# A helical minibinder against a Bet v I/Major latex protein domain

A phenylalanine on one of the target's helices marks this binding site, which also takes in a tyrosine-bearing helix and several loops. The target is a Bet v I/Major latex protein domain-containing protein from Mesangiospermae, and the binder has 84 residues.

Target sequence: MASNGKIEADLEVKSSTNKIWDIILDSATMFPKIFTEQYKSIEVLEGDGKSVGSIKLIKYQEGVPNVTFSKEKVETVDETNKSLTYSVIEGELLNYYKNFKVNVIVSAKGDGSLVKLSCEFEKASEEIPDPSNIKDFAVKSFQDLDAYILTKA

Starting binder sequence: SIEEEVRRAIRFAERFLRRLRRRLRRSGGRKRRRLRRMIRAIEEGIREVREKAREGSKLAAVAIFFLSYELLIYKREFRAIEAQ

Predicted starting complex, target first:
Amino acid sequence: MASNGKIEADLEVKSSTNKIWDIILDSATMFPKIFTEQYKSIEVLEGDGKSVGSIKLIKYQEGVPNVTFSKEKVETVDETNKSLTYSVIEGELLNYYKNFKVNVIVSAKGDGSLVKLSCEFEKASEEIPDPSNIKDFAVKSFQDLDAYILTKA
Amino acid sequence: SIEEEVRRAIRFAERFLRRLRRRLRRSGGRKRRRLRRMIRAIEEGIREVREKAREGSKLAAVAIFFLSYELLIYKREFRAIEAQ
Repeated sequence: MASNGKIEADLEVKSSTNKIWDIILDSATMFPKIFTEQYKSIEVLEGDGKSVGSIKLIKYQEGVPNVTFSKEKVETVDETNKSLTYSVIEGELLNYYKNFKVNVIVSAKGDGSLVKLSCEFEKASEEIPDPSNIKDFAVKSFQDLDAYILTKA
Repeated sequence: SIEEEVRRAIRFAERFLRRLRRRLRRSGGRKRRRLRRMIRAIEEGIREVREKAREGSKLAAVAIFFLSYELLIYKREFRAIEAQ
């Protein structure tokens, strides 16, 4: 039996909200540069890569088995509240988690920021565990993004 | 086949473990602790793939998928250690 689920993570970082948000919006350009061991390329297939309806093709670096690509569609963007939702519409991930959506919110916290991540999904079958691996991947990515910004300052 | 996928995944992970262990031999302090944690995590991932392969092909495929995400994380972390 398939089942719906949700997982969440919060991450405090030192970088300002604007710096983090700008890179998230410009991820097709910025992520392959920042995360060279992870992304081979990110190509904008539809739209500008930033606005609602944009579709991005993410190709992962070779040699990692069974994680080769994903397509992501931008579902919502709120510039004022620095909130973005995207869905995974193609990729190996969908063999395990259907209707996979990620929301990212960046807000001020002290002199830095709070990044709130949430992920909604439908497990393809009951024996599939919650996608903690994908959550850990996202958390680590934002930690590294923060480090990147701080070294460029 | 799933058996071929399992073998391929384990070989890839073991090649990366050899790189981590080589770096560990010349590392101390914080770097050494980070490398040890990464090595233990990948070894556990390999054990999980082997265990699930004995239980069935669907479970093996899930374990390979999870190991692959860990490898993405740790390859990036290893690059950071090499840059220090």

All structures and changes in binding are computational predictions, with no measurement to confirm them. Each variant places substitutions in the incumbent, the best binder so far.

## Helix 3 and its surroundings

The first variant combines K to L at position 58 with Y to W at position 69, both in helix 3. The lysine forms a salt bridge with target E127, and the tyrosine touches target V67, N133, I134 and F137. Introduced into this binder, the pair is a predicted improvement and is carried forward. The leucine meets target Y96 and I128, while the tryptophan reaches target Y60. Broader nonpolar contact plausibly helps, though the contributions cannot be separated.

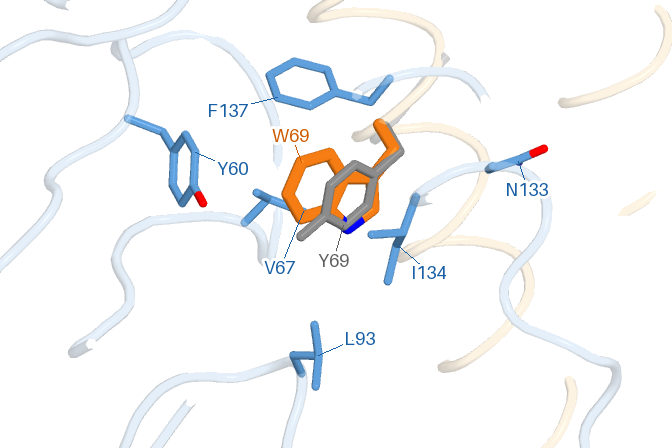
Y to W at position 69 near target Y60, V67 and F137, with the old side chain gray, the new one orange and target residues blue. Only one of the repeated predictions is pictured each time, with dashes for its possible hydrogen bonds; the text goes by what most predictions agree on, which may be fewer bonds.

Next come E to S at position 5, F to Y at position 66 and E to K at position 70. Binder E5, in helix 1, hydrogen-bonds to target N66; binder F66 contacts target Y97, P129, P131 and N133, which binder E70 grazes. Together: a worse predicted binder. The tyrosine adds hydrogen bonds to target Y97 and the D130 backbone, but these may not compensate for a serine and lysine that find no lasting partner.

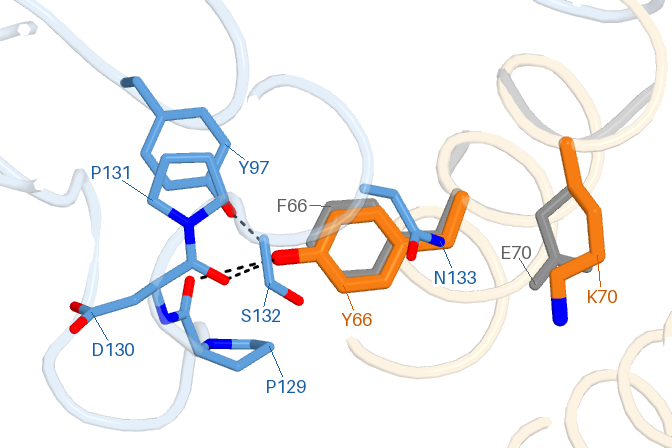
F to Y at position 66 and E to K at position 70, near target Y97, D130 and N133.

A to V at position 61 enlarges a side chain resting against target Y96. The modeled complex suggests that this loosens binding. Valine still touches that ring, but binder L58 no longer does, perhaps because the branched side chain crowds it.

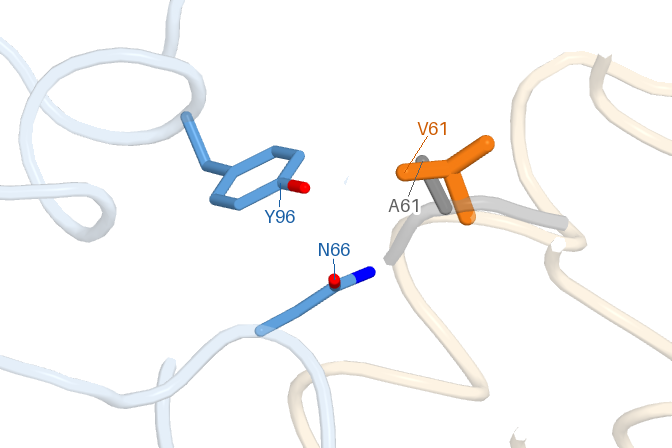
A to V at position 61, near target N66 and Y96.

F to L at position 65 replaces a ring lodged among target V67, E92, L93, Y96 and I134. Next to the incumbent, this variant is predicted to bind worse. Leucine retains only target Y96, suggesting that it underfills this largely hydrophobic pocket.

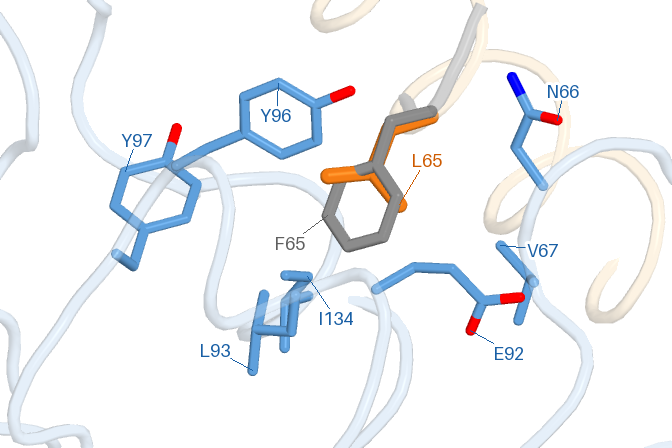
F to L at position 65, near target V67, L93, Y96 and I134.

Another variant changes the same ring, F to I at position 65, alongside E to Q at position 70 and L to I at position 71, where the old residues graze target N133 and V64, respectively. Taken together, these appear roughly binding-neutral in the model, and the incumbent stays. Binder I65 touches only target N66 and Y96, the glutamine remains peripheral, and binder I71 has no stable partner. The contacts do not explain why losing the ring is tolerated here.

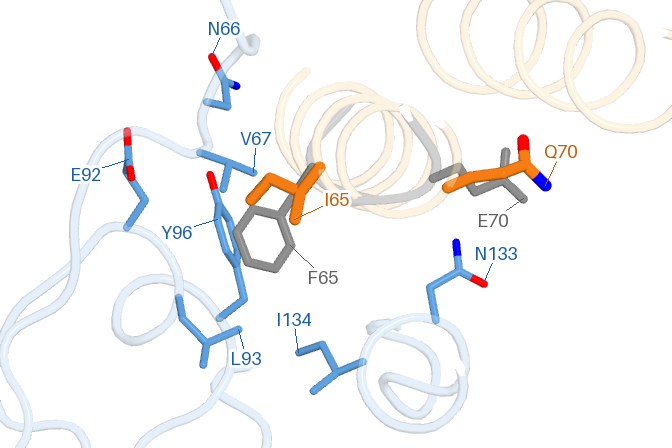
F to I at position 65 and E to Q at position 70, near target N66, Y96 and N133.

W to I at position 69 removes the indole lying against target Y60, V67, I134 and F137. In this binder, the substitution is a predicted setback. Isoleucine picks up target N133 but loses Y60 and I134, probably because it is too small to span the surface.

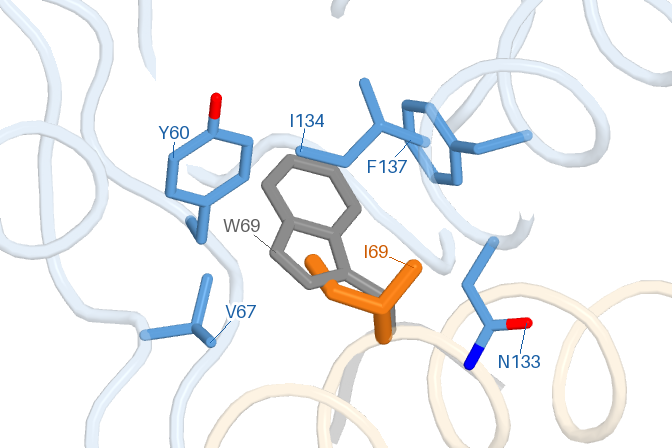
W to I at position 69, near target Y60, I134 and F137.

L to V at position 58 and F to V at position 65 shorten the side chain touching target Y96 and I128 and the one filling the pocket by target L93. The pair: a far worse predicted binder. The model cannot place it reliably on the target, so lost hydrophobic contact is only a plausible explanation.

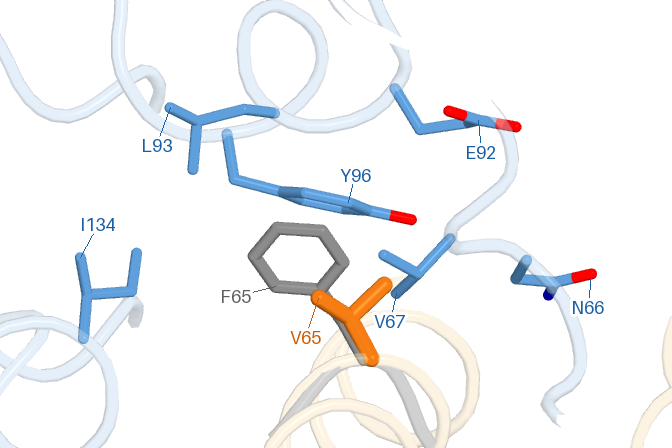
F to V at position 65, with target V67, L93, Y96 and I134.

## Helix 1 and the facing loop

A to P at position 9 alters a helix 1 residue that sits against target P65. The modeled complex suggests looser binding than the incumbent's. The proline only brushes target P65 and N66, and binder E5, I64 and S68 lose contacts with that loop. Lacking a backbone amide hydrogen, proline may distort the helix.

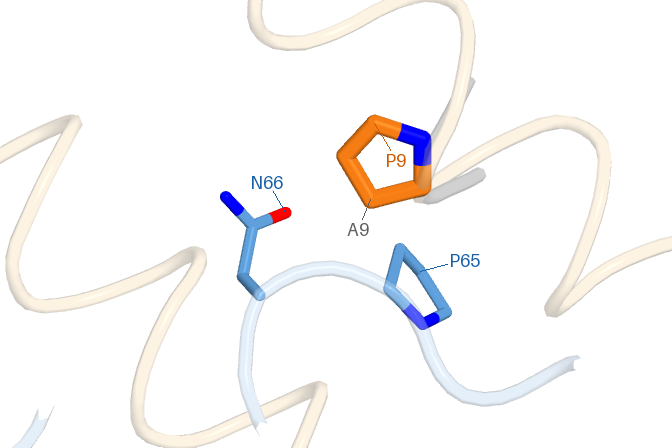
A to P at position 9, near target P65 and N66.

## The C-terminal half of helix 3

E to V at position 70 replaces an acid that skims target N133. Next to the incumbent, this variant is predicted to bind better, and it is adopted. Valine is equally peripheral, but binder S68 gains contact with target V64, and binder L72 gains a backbone hydrogen bond to target Q38. The benefit may be indirect.

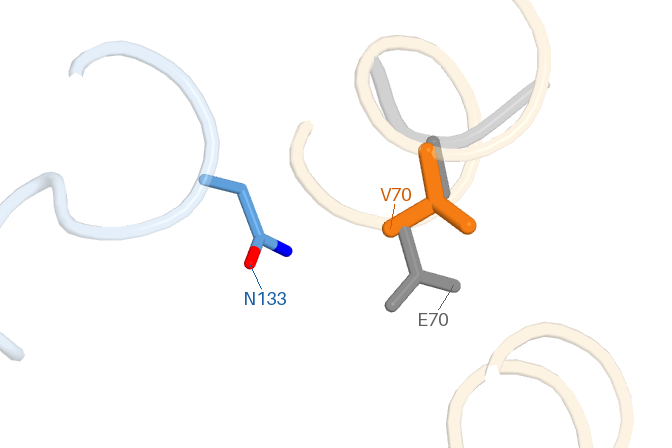
E to V at position 70, near target N133.

R to M at position 76 removes an arginine that forms a salt bridge with target D144, hydrogen-bonds to the target I34 backbone and touches target F35 and Q38. Taken on its own, it appears to favor binding in the model and is kept. Methionine lies among target F35, Q38, F137, K140, S141 and D144. Its flexible nonpolar chain probably suits the rings and the carbon portions of the polar residues.

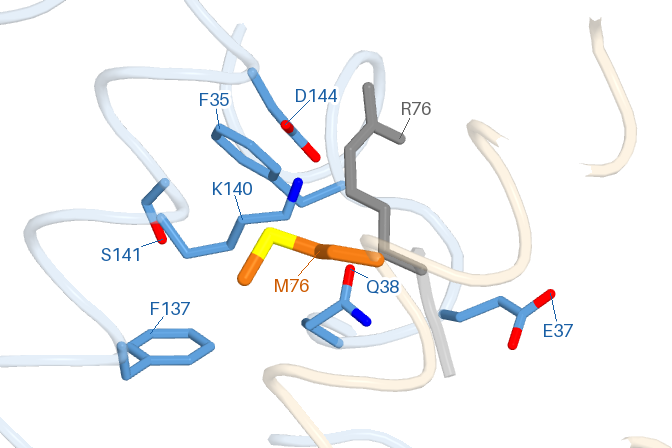
R to M at position 76, near target F35, Q38, F137 and D144.

## Along the helix 3 face

F to L at position 65 returns in the updated incumbent, where the ring still contacts target V67, E92, L93, Y96 and I134. Introduced here, it is a large predicted setback. Again only target Y96 remains, consistent with an underfilled pocket.

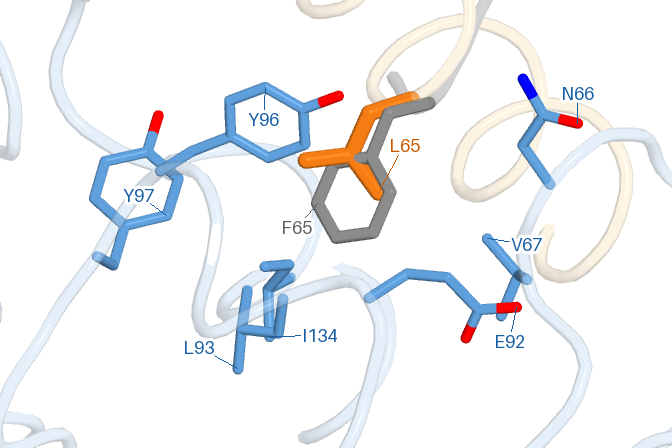
F to L at position 65, near target E92, L93 and Y96.

The next variant joins that pocket substitution, F to L at position 65, to F to Y at position 12 and K to A at position 52. Binder F12 covers target G63, V64 and P65, while binder K52, in helix 2, has no regular target partner. The combination: a far worse predicted binder. Contacts at positions 12 and 52 are unchanged, and the leucine, touching only target Y96, likely explains the loss, given its effect alone.

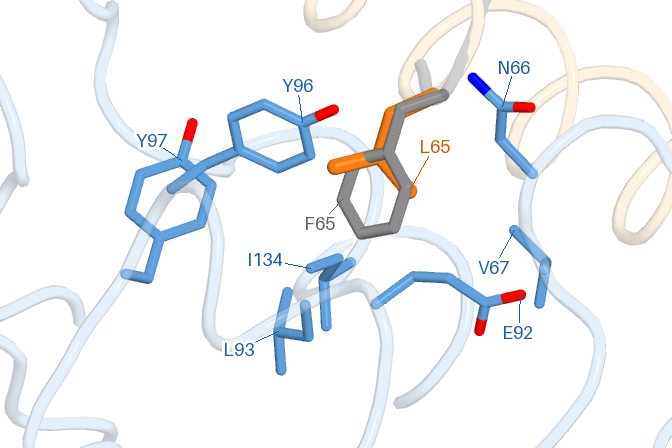
F to L at position 65, near target V67, Y96 and I134.

F to M at position 12, A to E at position 61 and F to L at position 66 come together. The old residues touch, respectively, target G63 through P65, target Y96, and target Y97, P129, P131 and N133. The modeled complex suggests tighter binding, and this variant becomes the incumbent. Methionine keeps the loop contacts, glutamate adds a hydrogen bond to target Y96, and leucine holds only target N133. Binder V62 also reaches target I128. The new hydrogen bond may help, but no substitution is isolated.

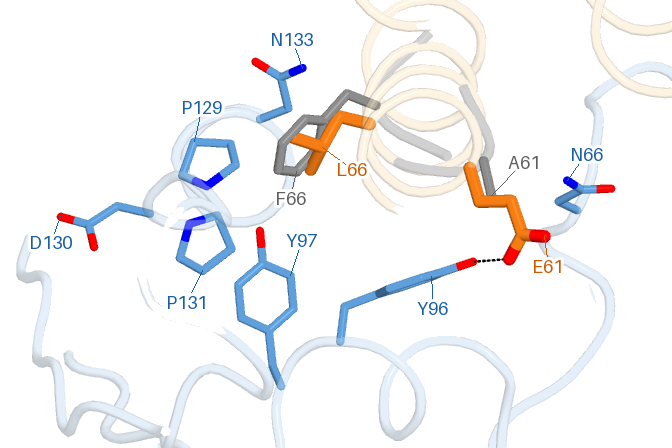
F to L at position 66 and A to E at position 61, near target Y96, P129 and N133.

L to M at position 58, V to G at position 62 and F to L at position 65 all alter neighbors of target Y96; the valine also touches target I128 and P129. Next to the incumbent, this variant is predicted to bind far worse. Methionine shifts to target E127 and I128, glycine scarcely reaches target P129, and leucine meets only target Y96 and Y97. Binder W69 loses target Y60 and V67, suggesting wider disruption.

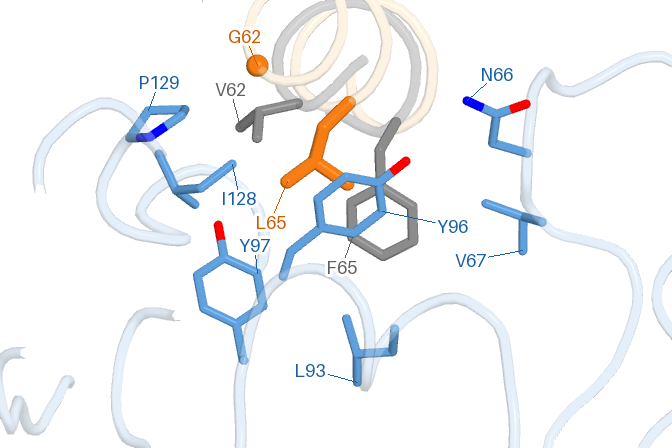
F to L at position 65 and V to G at position 62, near target Y96, I128 and P129.

M to S at position 76 shortens the chain lying among target F35, F137 and their polar neighbors. On its own, it appears to disfavor binding in the model. Serine touches target Q38 and hydrogen-bonds to target D144, which probably cannot repay the loss of contact with the rings.

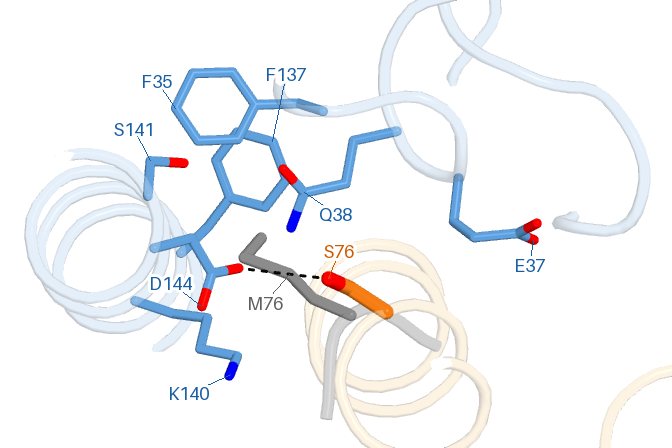
M to S at position 76, near target F35, Q38, F137 and D144.

F to M at position 65 and W to F at position 69 change the rings contacting target L93 and Y60, respectively; both also touch target V67. In this binder, the pair is a large predicted setback. Both lose target V67, the methionine also loses target E92 and I134, and the phenylalanine misses target Y60. Neither seems to cover its predecessor's surface.

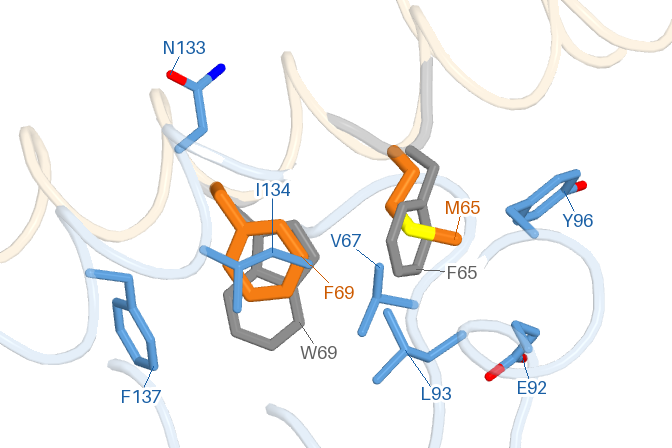
F to M at position 65 and W to F at position 69, near target V67, Y96 and F137.

E to S at position 61 shortens the residue hydrogen-bonded to target Y96. The result: essentially no change in predicted binding, so the incumbent stays. Serine also hydrogen-bonds to that tyrosine, suggesting that the charge is dispensable.

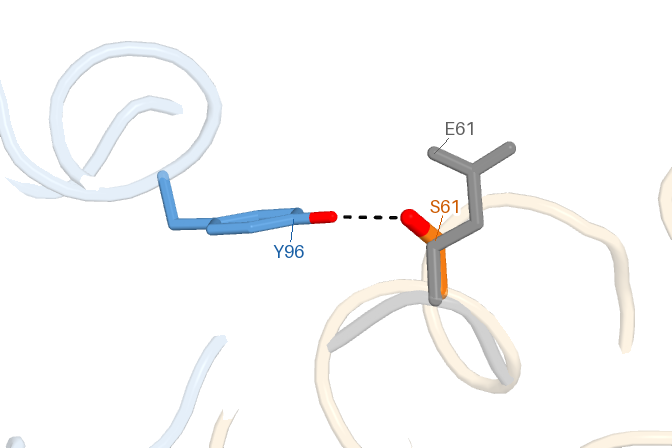
E to S at position 61, near target Y96.

## The whole interface

The best design carries M12, L58, E61, L66, W69, V70 and M76, and is predicted to bind far better than the starting binder.

Final binder sequence: SIEEEVRRAIRMAERFLRRLRRRLRRSGGRKRRRLRRMIRAIEEGIREVREKAREGSLLAEVAIFLLSWVLLIYKMEFRAIEAQ

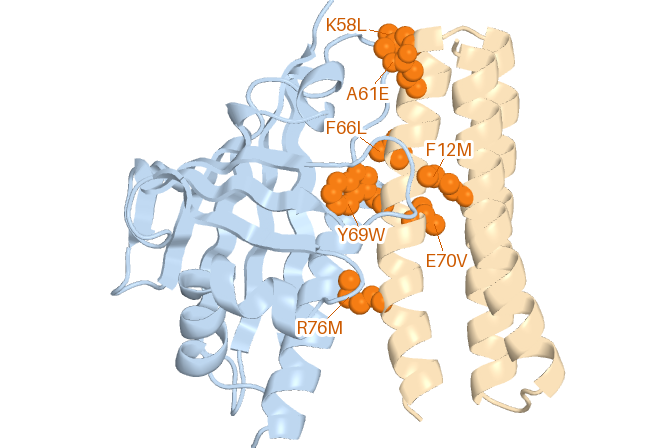
The final complex, with the target pale blue, the binder pale orange and side chains that differ from the start as orange spheres.

The predictions favor a largely hydrophobic helix 3 face, with F at position 65 among target V67, L93, Y96 and I134, W at position 69 spanning target Y60 and F137, and M at position 76 against target F35 and F137. At the edge, they prefer V to E at position 70 and accept a hydrogen-bonding E or S at position 61. Binder M12, L58 and L66 are supported only in combinations.

They argue against smaller side chains at positions 65 and 69, although I at position 65 is tolerated in one combination. They also disfavor S at position 76, V at position 61 and P at position 9, where helix 1 meets the target loop.